# Designing a minibinder against an AlpA family phage regulator

How can a small protein grip a surface where oily side chains lie among charged and polar ones? This site, on an AlpA family phage regulatory protein from Duganella, mixes valines and a tryptophan with arginines, lysines, histidines and hydroxyl groups. A binder has to cover the greasy parts without stranding polar groups that would otherwise be satisfied by water.

Target sequence: MTTRPLTTKELLTPGRVLILRPQLLQKVPLSVRTIHDMEKRGEFPKHFTISPTKVAWDLAEVDAWIAERKASSGQARRPGHKKASS

Starting binder, 93 residues: GEAELQALVEELVQSERFINALFERVIIIVMDKVYELYGDARIDKMSDGELHRLARQYFLENLHQFVRAFLLDEAEEERRRRAAKKKGGKKNQ

Nothing here is measured in a lab: structures and outcomes alike come from computer prediction.

At the start, the binder's second helix lies across the target's Arg21, Val32, His47, Val55 and Trp57. Its short third helix and the following loop pass the target's Arg33 and Lys40, and its long fourth helix runs from that arginine to the target's Ser51, Thr53 and Lys54. Each trial alters the best design so far and is compared with it.

## R80Q

What does R80Q, which removes a positive charge late in the fourth helix, do? The prediction is essentially unchanged, and the starting design stays. Neither arginine nor glutamine makes lasting contact with the target from here, which probably explains the indifference.

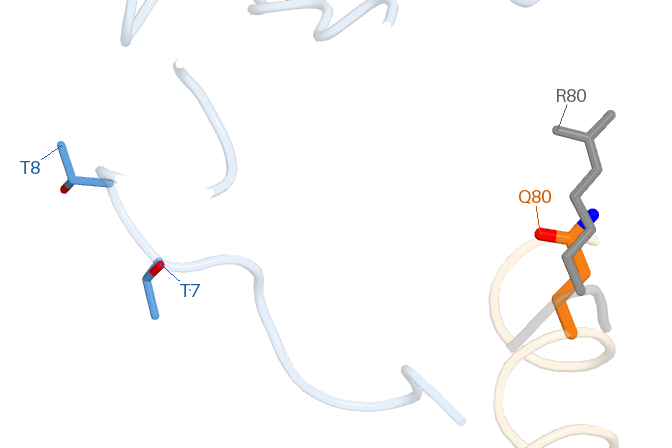
R80Q with the target's Thr7 and Thr8; close-ups show the old side chain in gray, the new one in orange and target residues in blue. Each close-up shows one of several predicted models, with close polar atoms joined by dashes; the text counts only contacts that most of the models share.

## D48Y/E74L

What happens when D48Y/E74L replaces two acids in the fourth helix? The result is a large predicted loss, and the pair is dropped. The binder's Asp48 forms a salt bridge with the target's Arg33, whereas tyrosine only rests against it. At binder position 74, a faint contact with the target's Lys54 disappears. The binder's Ile27 and Ile28 also pull away from the target's Arg21. Losing the charge pair is a plausible cause, though the substitutions are not separated.

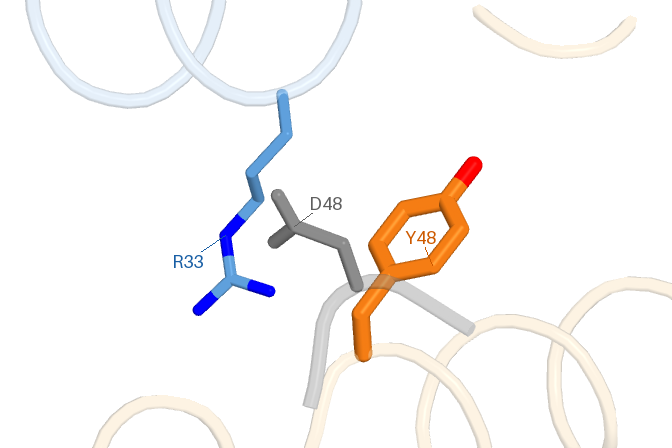
D48Y beside the target's Arg33.

## D40E/F70K

How does the design fare with D40E/F70K? It takes a predicted loss, so neither substitution is kept. In the binder's third helix, Glu40 preserves the salt bridge to the target's Lys40 but lacks aspartate's snug fit against it. Binder position 70 only grazes the target's Thr53, whether it holds phenylalanine or lysine. These small differences do not reveal which substitution is responsible.

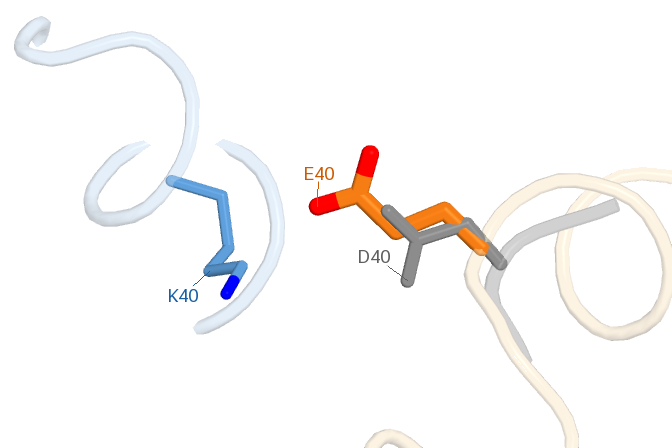
D40E beside the target's Lys40.

## A55M/F66W

What comes of A55M/F66W, which enlarges two side chains in the fourth helix? A predicted gain makes this the best design so far. The binder's Met55, like the alanine before it, has no persistent target contact at this stage. Its Trp66 skims the target's Pro52 as well as Thr53, which phenylalanine already grazes. Meanwhile the binder's Met31 gains contact with the target's Arg33 and His36. The added bulk may help seat the helices, but the credit belongs to the pair.

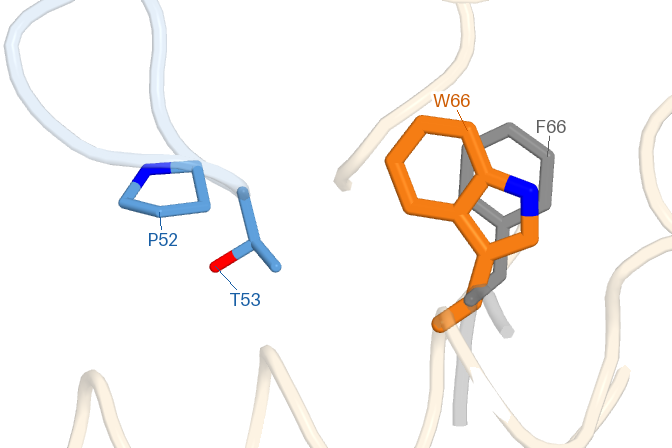
F66W near the target's Pro52 and Thr53.

## L51K

What if L51K puts a charge early in the fourth helix? That brings a predicted loss and is discarded. The binder's Leu51 lies against the target's Arg33, while lysine no longer holds that contact, and the binder's Ile27 and Ile28 lose touch with the target's Arg21. An arginine offers a hydrocarbon stem for leucine to lean on, but its charged tip would be expected to repel lysine.

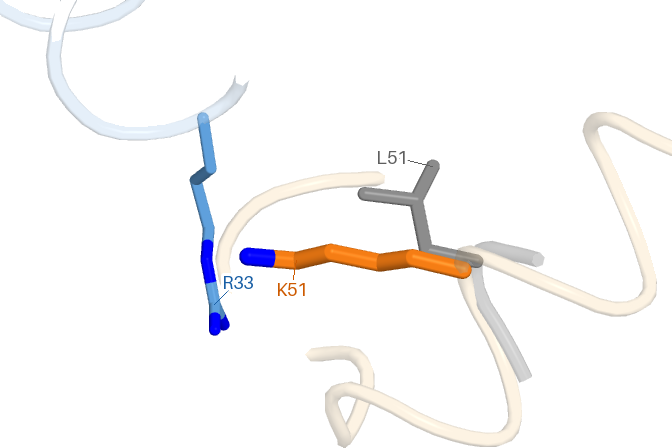
L51K near the target's Arg33, with the old binder laid onto the new pose.

## E24L

How does E24L, an acid turned hydrophobic in the second helix, turn out? It is a predicted loss, and glutamate stays. The binder's Glu24 forms a salt bridge with the target's Arg21. Leucine cannot pair with that charge and finds no other lasting contact, so the missing bridge is the likely cost.

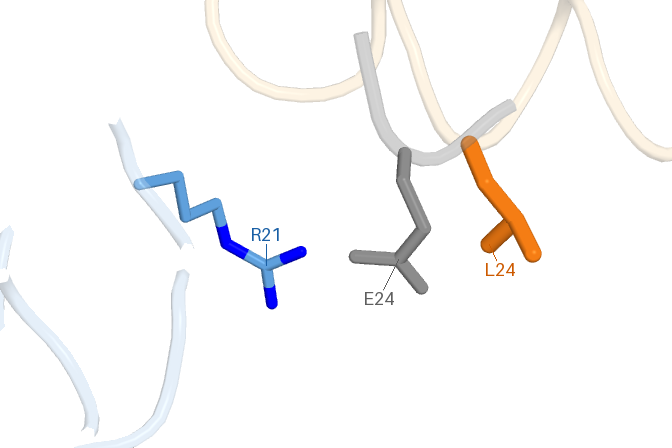
E24L near the target's Arg21.

## Y35V

What follows when Y35V shrinks a side chain in the second helix? The design makes a predicted gain, and Val35 joins Met55 and Trp66 in the best design so far. Valine touches the target's His36, as tyrosine does. The new contacts arise nearby: the binder's Asp40 hydrogen-bonds to that histidine, and its Ser47 makes a backbone hydrogen bond with the target's Arg33, which the binder's Met31 leaves. The smaller side chain may let this stretch settle more comfortably.

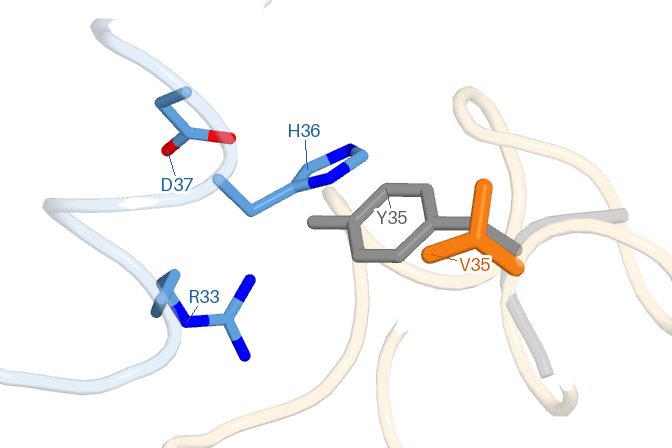
Y35V with the target's Arg33, His36 and Asp37.

## I27P

What is the effect of I27P, within the second helix? The predicted loss is large, and isoleucine is retained. Proline still touches the target's Arg21 and Val32, but the binder's Glu24 loses its bridge to Arg21 and its Arg25 loses its hydrogen bonds to the target's Thr53. Proline has no backbone NH to continue a helix, so it probably distorts the segment that positions these neighbors.

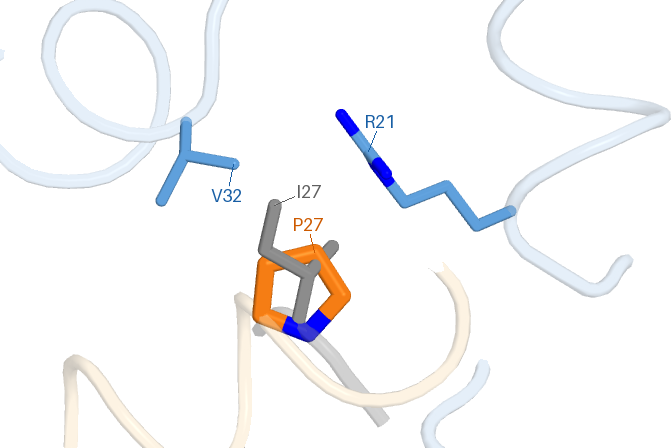
I27P with the target's Arg21 and Val32.

## E24D/D73V

Where does E24D/D73V leave the design? With a predicted loss, so the pair goes no further. The binder's Asp24 keeps the negative charge but, being shorter, scarcely reaches the target's Arg21. In the binder's fourth helix, Asp73 hydrogen-bonds to the target's Ser51 and Thr53, while valine merely sits against Ser51 and Pro52. The binder's Arg25 also loses a hydrogen bond to Thr53. Either substitution could account for the decline.

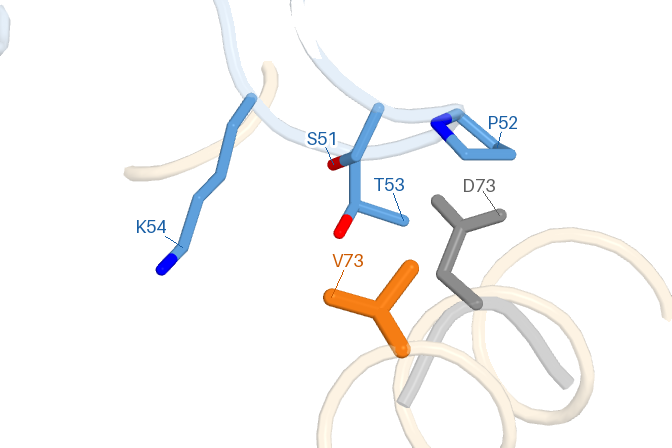
D73V with the target's Ser51, Pro52, Thr53 and Lys54.

## I27R/A69P

What does I27R/A69P do to the prediction? It produces a large predicted loss and is set aside. The binder's Arg27 keeps isoleucine's contact with the target's Val32 but brings a positive charge close to the target's Arg21. The binder's Pro69 presses on the target's Pro52, which alanine only brushes, yet a turn further along, the binder's Asp73 loses part of its hold on the target's Thr53. Charge repulsion and a disturbed fourth helix are both reasonable suspects.

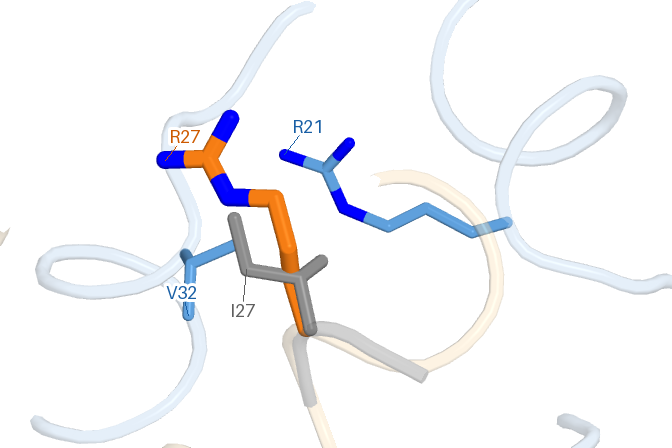
I27R with the target's Arg21 and Val32.

## I28T/V35Y

What happens when I28T/V35Y adds a threonine and restores the original tyrosine? There is no clear predicted change, and the best design so far stands. The binder's Ile28 touches the target's Arg21, Val32, His47, Val55 and Trp57, of which threonine keeps only His47 and Val55. The binder's Tyr35 still meets the target's His36, while its Asp40 loses the hydrogen bond there and its Asp44 gains a salt bridge to the target's Lys40. The contacts do not explain why shedding so much packing and undoing Y35V is tolerated.

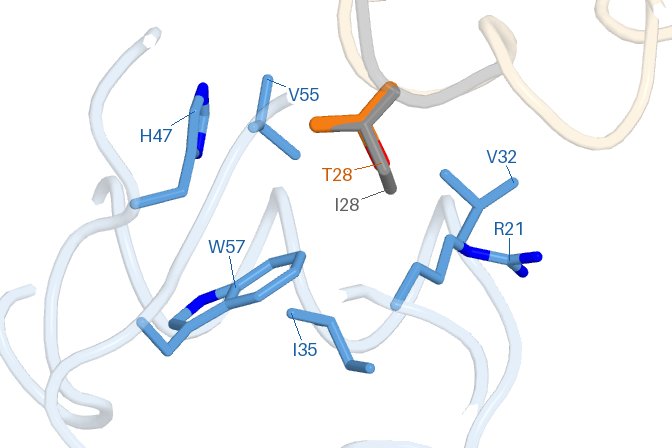
I28T with the target's Arg21, Val32, Ile35, His47, Val55 and Trp57.

## M31Y

How does M31Y, an aromatic ring in the second helix, perform? The outcome is a predicted loss, so methionine remains. Tyrosine keeps methionine's contacts with the target's Val32 and His36 and adds Arg33, but the binder's Asp40 stops hydrogen-bonding to His36. The rigid ring may fit less well than a flexible chain, despite touching more of the target.

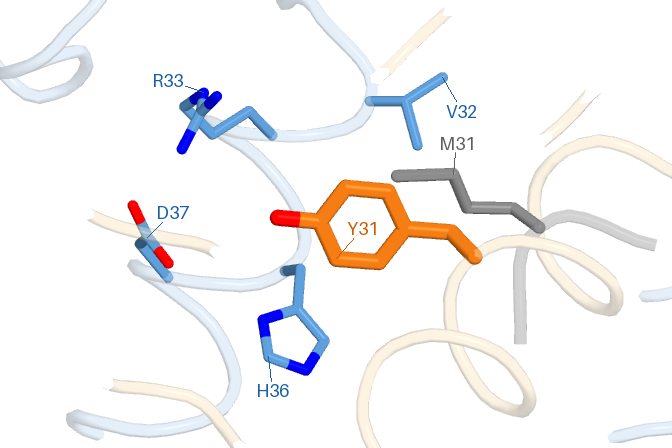
M31Y with the target's Val32, Arg33, His36 and Asp37.

## I27T/M31L

What comes of I27T/M31L, on successive turns of the second helix? A large predicted loss rules out the pair. The binder's Thr27 still reaches the target's Val32 but not Arg21, and its Glu24 loses the bridge to that arginine. The binder's Leu31 retains methionine's partners, the target's Val32 and His36, although its Asp40 loses the bond to His36. Weaker cover of Arg21 may matter most, but leucine's share is unknown.

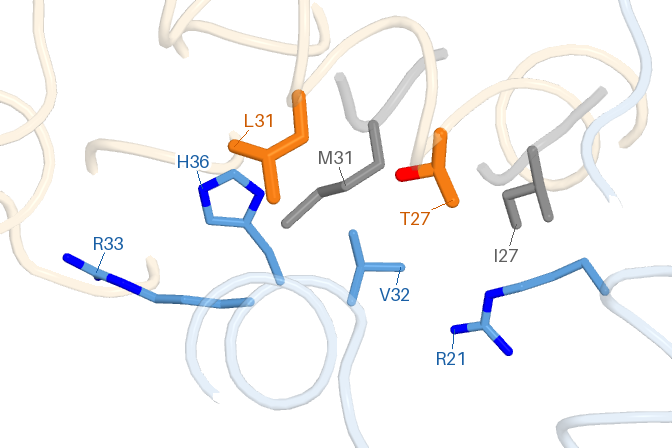
I27T/M31L with the target's Arg21, Val32, Arg33 and His36.

## D48Y/F70H

How does tyrosine at binder position 48 do in a different pairing, D48Y/F70H? This is a predicted loss, and it is not carried forward. Tyrosine again trades the salt bridge with the target's Arg33 for simple contact. The binder's His70 remains as marginal to the target's Thr53 as phenylalanine, while its Arg25 loses hydrogen bonds to that threonine. Both D48Y designs lose ground, which points toward the missing acid without isolating it.

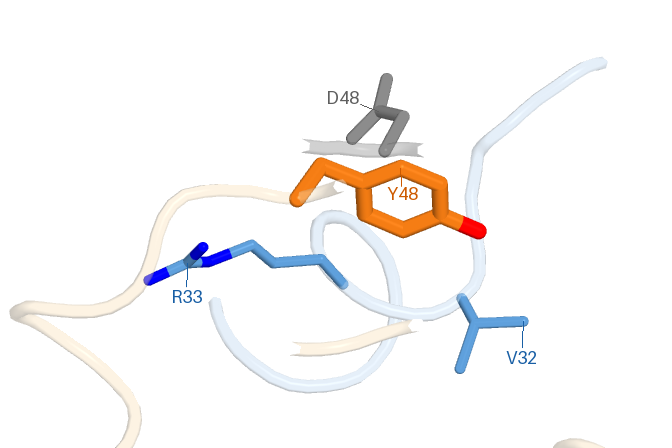
D48Y with the target's Val32 and Arg33.

## R25A

What if R25A trims a long basic side chain from the second helix? The design suffers a predicted loss, and arginine is kept. The binder's Arg25 hydrogen-bonds to the side chain and backbone of the target's Thr53 and lies along the target's Lys54. Alanine only just reaches Thr53. Those interactions apparently outweigh any repulsion between the arginine and the lysine.

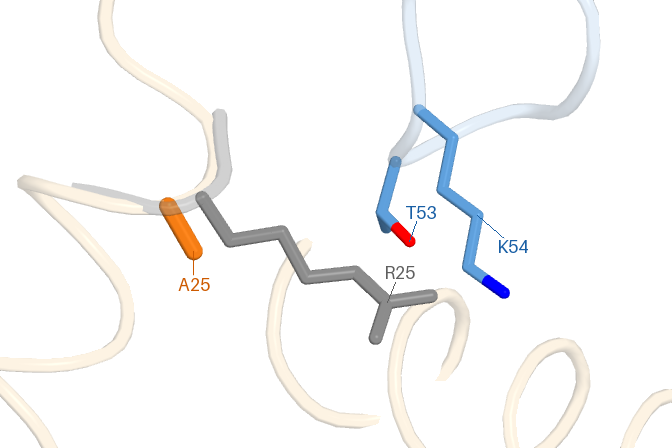
R25A with the target's Thr53 and Lys54.

## D73S

What does D73S, a smaller polar residue in the fourth helix, deliver? A predicted loss leaves aspartate in place. Serine makes only glancing contact with the target's Ser51, Pro52 and Thr53, giving up aspartate's hydrogen bonds. A new salt bridge from the binder's Glu74 to the target's Lys54 does not make up the difference. As the earlier valine also suggests, this spot seems to need a carboxylate's reach and ability to accept hydrogen bonds.

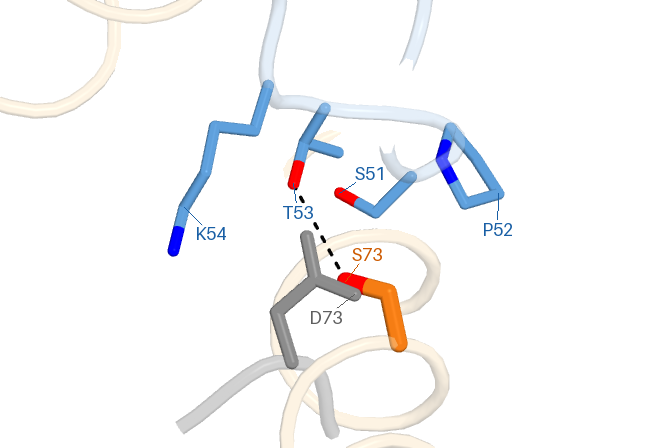
D73S with the target's Ser51, Pro52, Thr53 and Lys54.

## M31Q

How does M31Q, polar but similar in length, compare? It comes out as a predicted loss and is rejected. Glutamine keeps the contacts with the target's Val32 and His36 and even hydrogen-bonds to the Val32 backbone. As with tyrosine and leucine here, the binder's Asp40 loses its bond to His36. Methionine may suit the position because it is both nonpolar and unbranched.

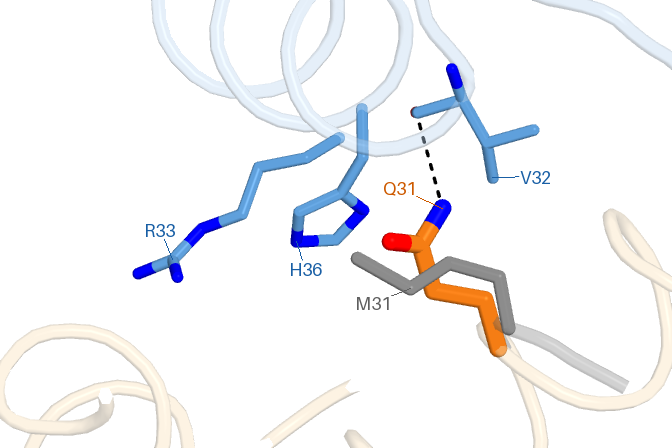
M31Q with the target's Val32, Arg33 and His36.

## I28F

What is the result of I28F, a larger hydrophobe in the second helix? A predicted loss means isoleucine stays. Phenylalanine keeps all of isoleucine's partners and also reaches the target's Ile35, while the binder's Asp40 loses its hydrogen bond to the target's His36. Since the smaller threonine is tolerated alongside V35Y, excess bulk may be the greater hazard here.

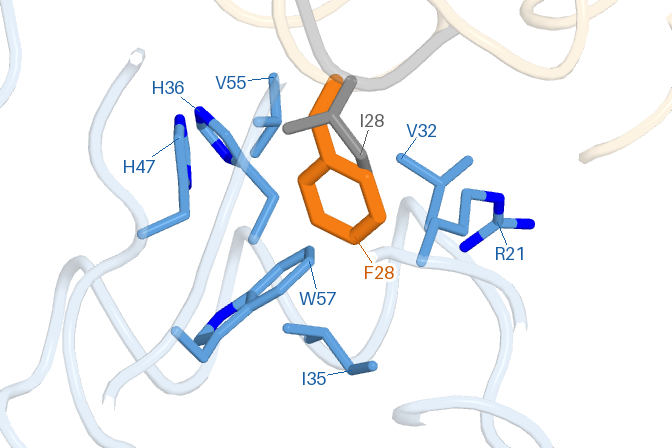
I28F with the target's Arg21, Val32, Ile35, His36, His47, Val55 and Trp57.

## D48E

What happens when D48E lengthens an acid in the fourth helix? The prediction holds about level, so the substitution is not adopted. Glutamate keeps the salt bridge to the target's Arg33 and lies against that side chain, while the binder's Ser47 loses its backbone hydrogen bond there. Together with the tyrosine trials, this suggests that charge matters more than exact length at this position.

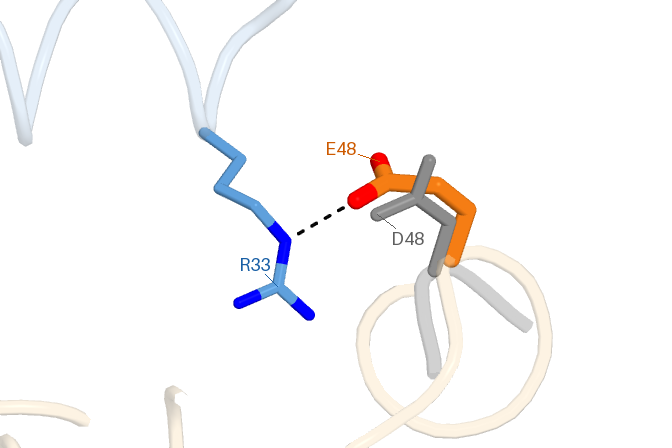
D48E beside the target's Arg33.

## The resulting design

The best design overall carries Y35V/A55M/F66W. It shows a large predicted gain over the start, and its interface is modelled with confidence. In this final structure, the binder's Met55 also contacts the target's Val32.

Final sequence: GEAELQALVEELVQSERFINALFERVIIIVMDKVVELYGDARIDKMSDGELHRLMRQYFLENLHQWVRAFLLDEAEEERRRRAAKKKGGKKNQ

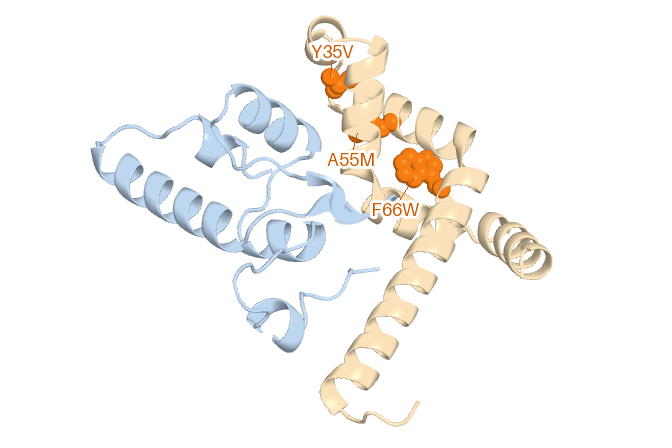
The final complex, with the target in pale blue, the binder in pale orange and side chains that differ from the start as orange spheres.

## What this target wants from a binder

The predictions favor a nonpolar center of moderate size on the binder's second helix: Ile27 against the target's Arg21 and Val32, Ile28 reaching toward its Val55 and Trp57, and a flexible Met31 over its Val32 and His36. Beside that histidine, a compact valine is preferred at binder position 35. In the fourth helix, they favor Leu51 against the target's Arg33, and Met55 with Trp66 as a pair.

Around this center, the predictions favor matched polar partners. Binder position 24 needs an acid long enough to reach the target's Arg21, while either acid serves at position 48 against the target's Arg33. The binder's Arg25 and Asp73 supply hydrogen bonds to the target's Ser51 to Thr53 segment, and its Asp40 pairs with the target's Lys40 and His36.

They disfavor proline in the contacting helices, new positive charges facing the target's arginines, removal of the paired acids, and aromatic rings at binder positions 28 and 31. Extra contacts alone do not ensure a predicted gain, since several substitutions touch more of the target and still fare worse.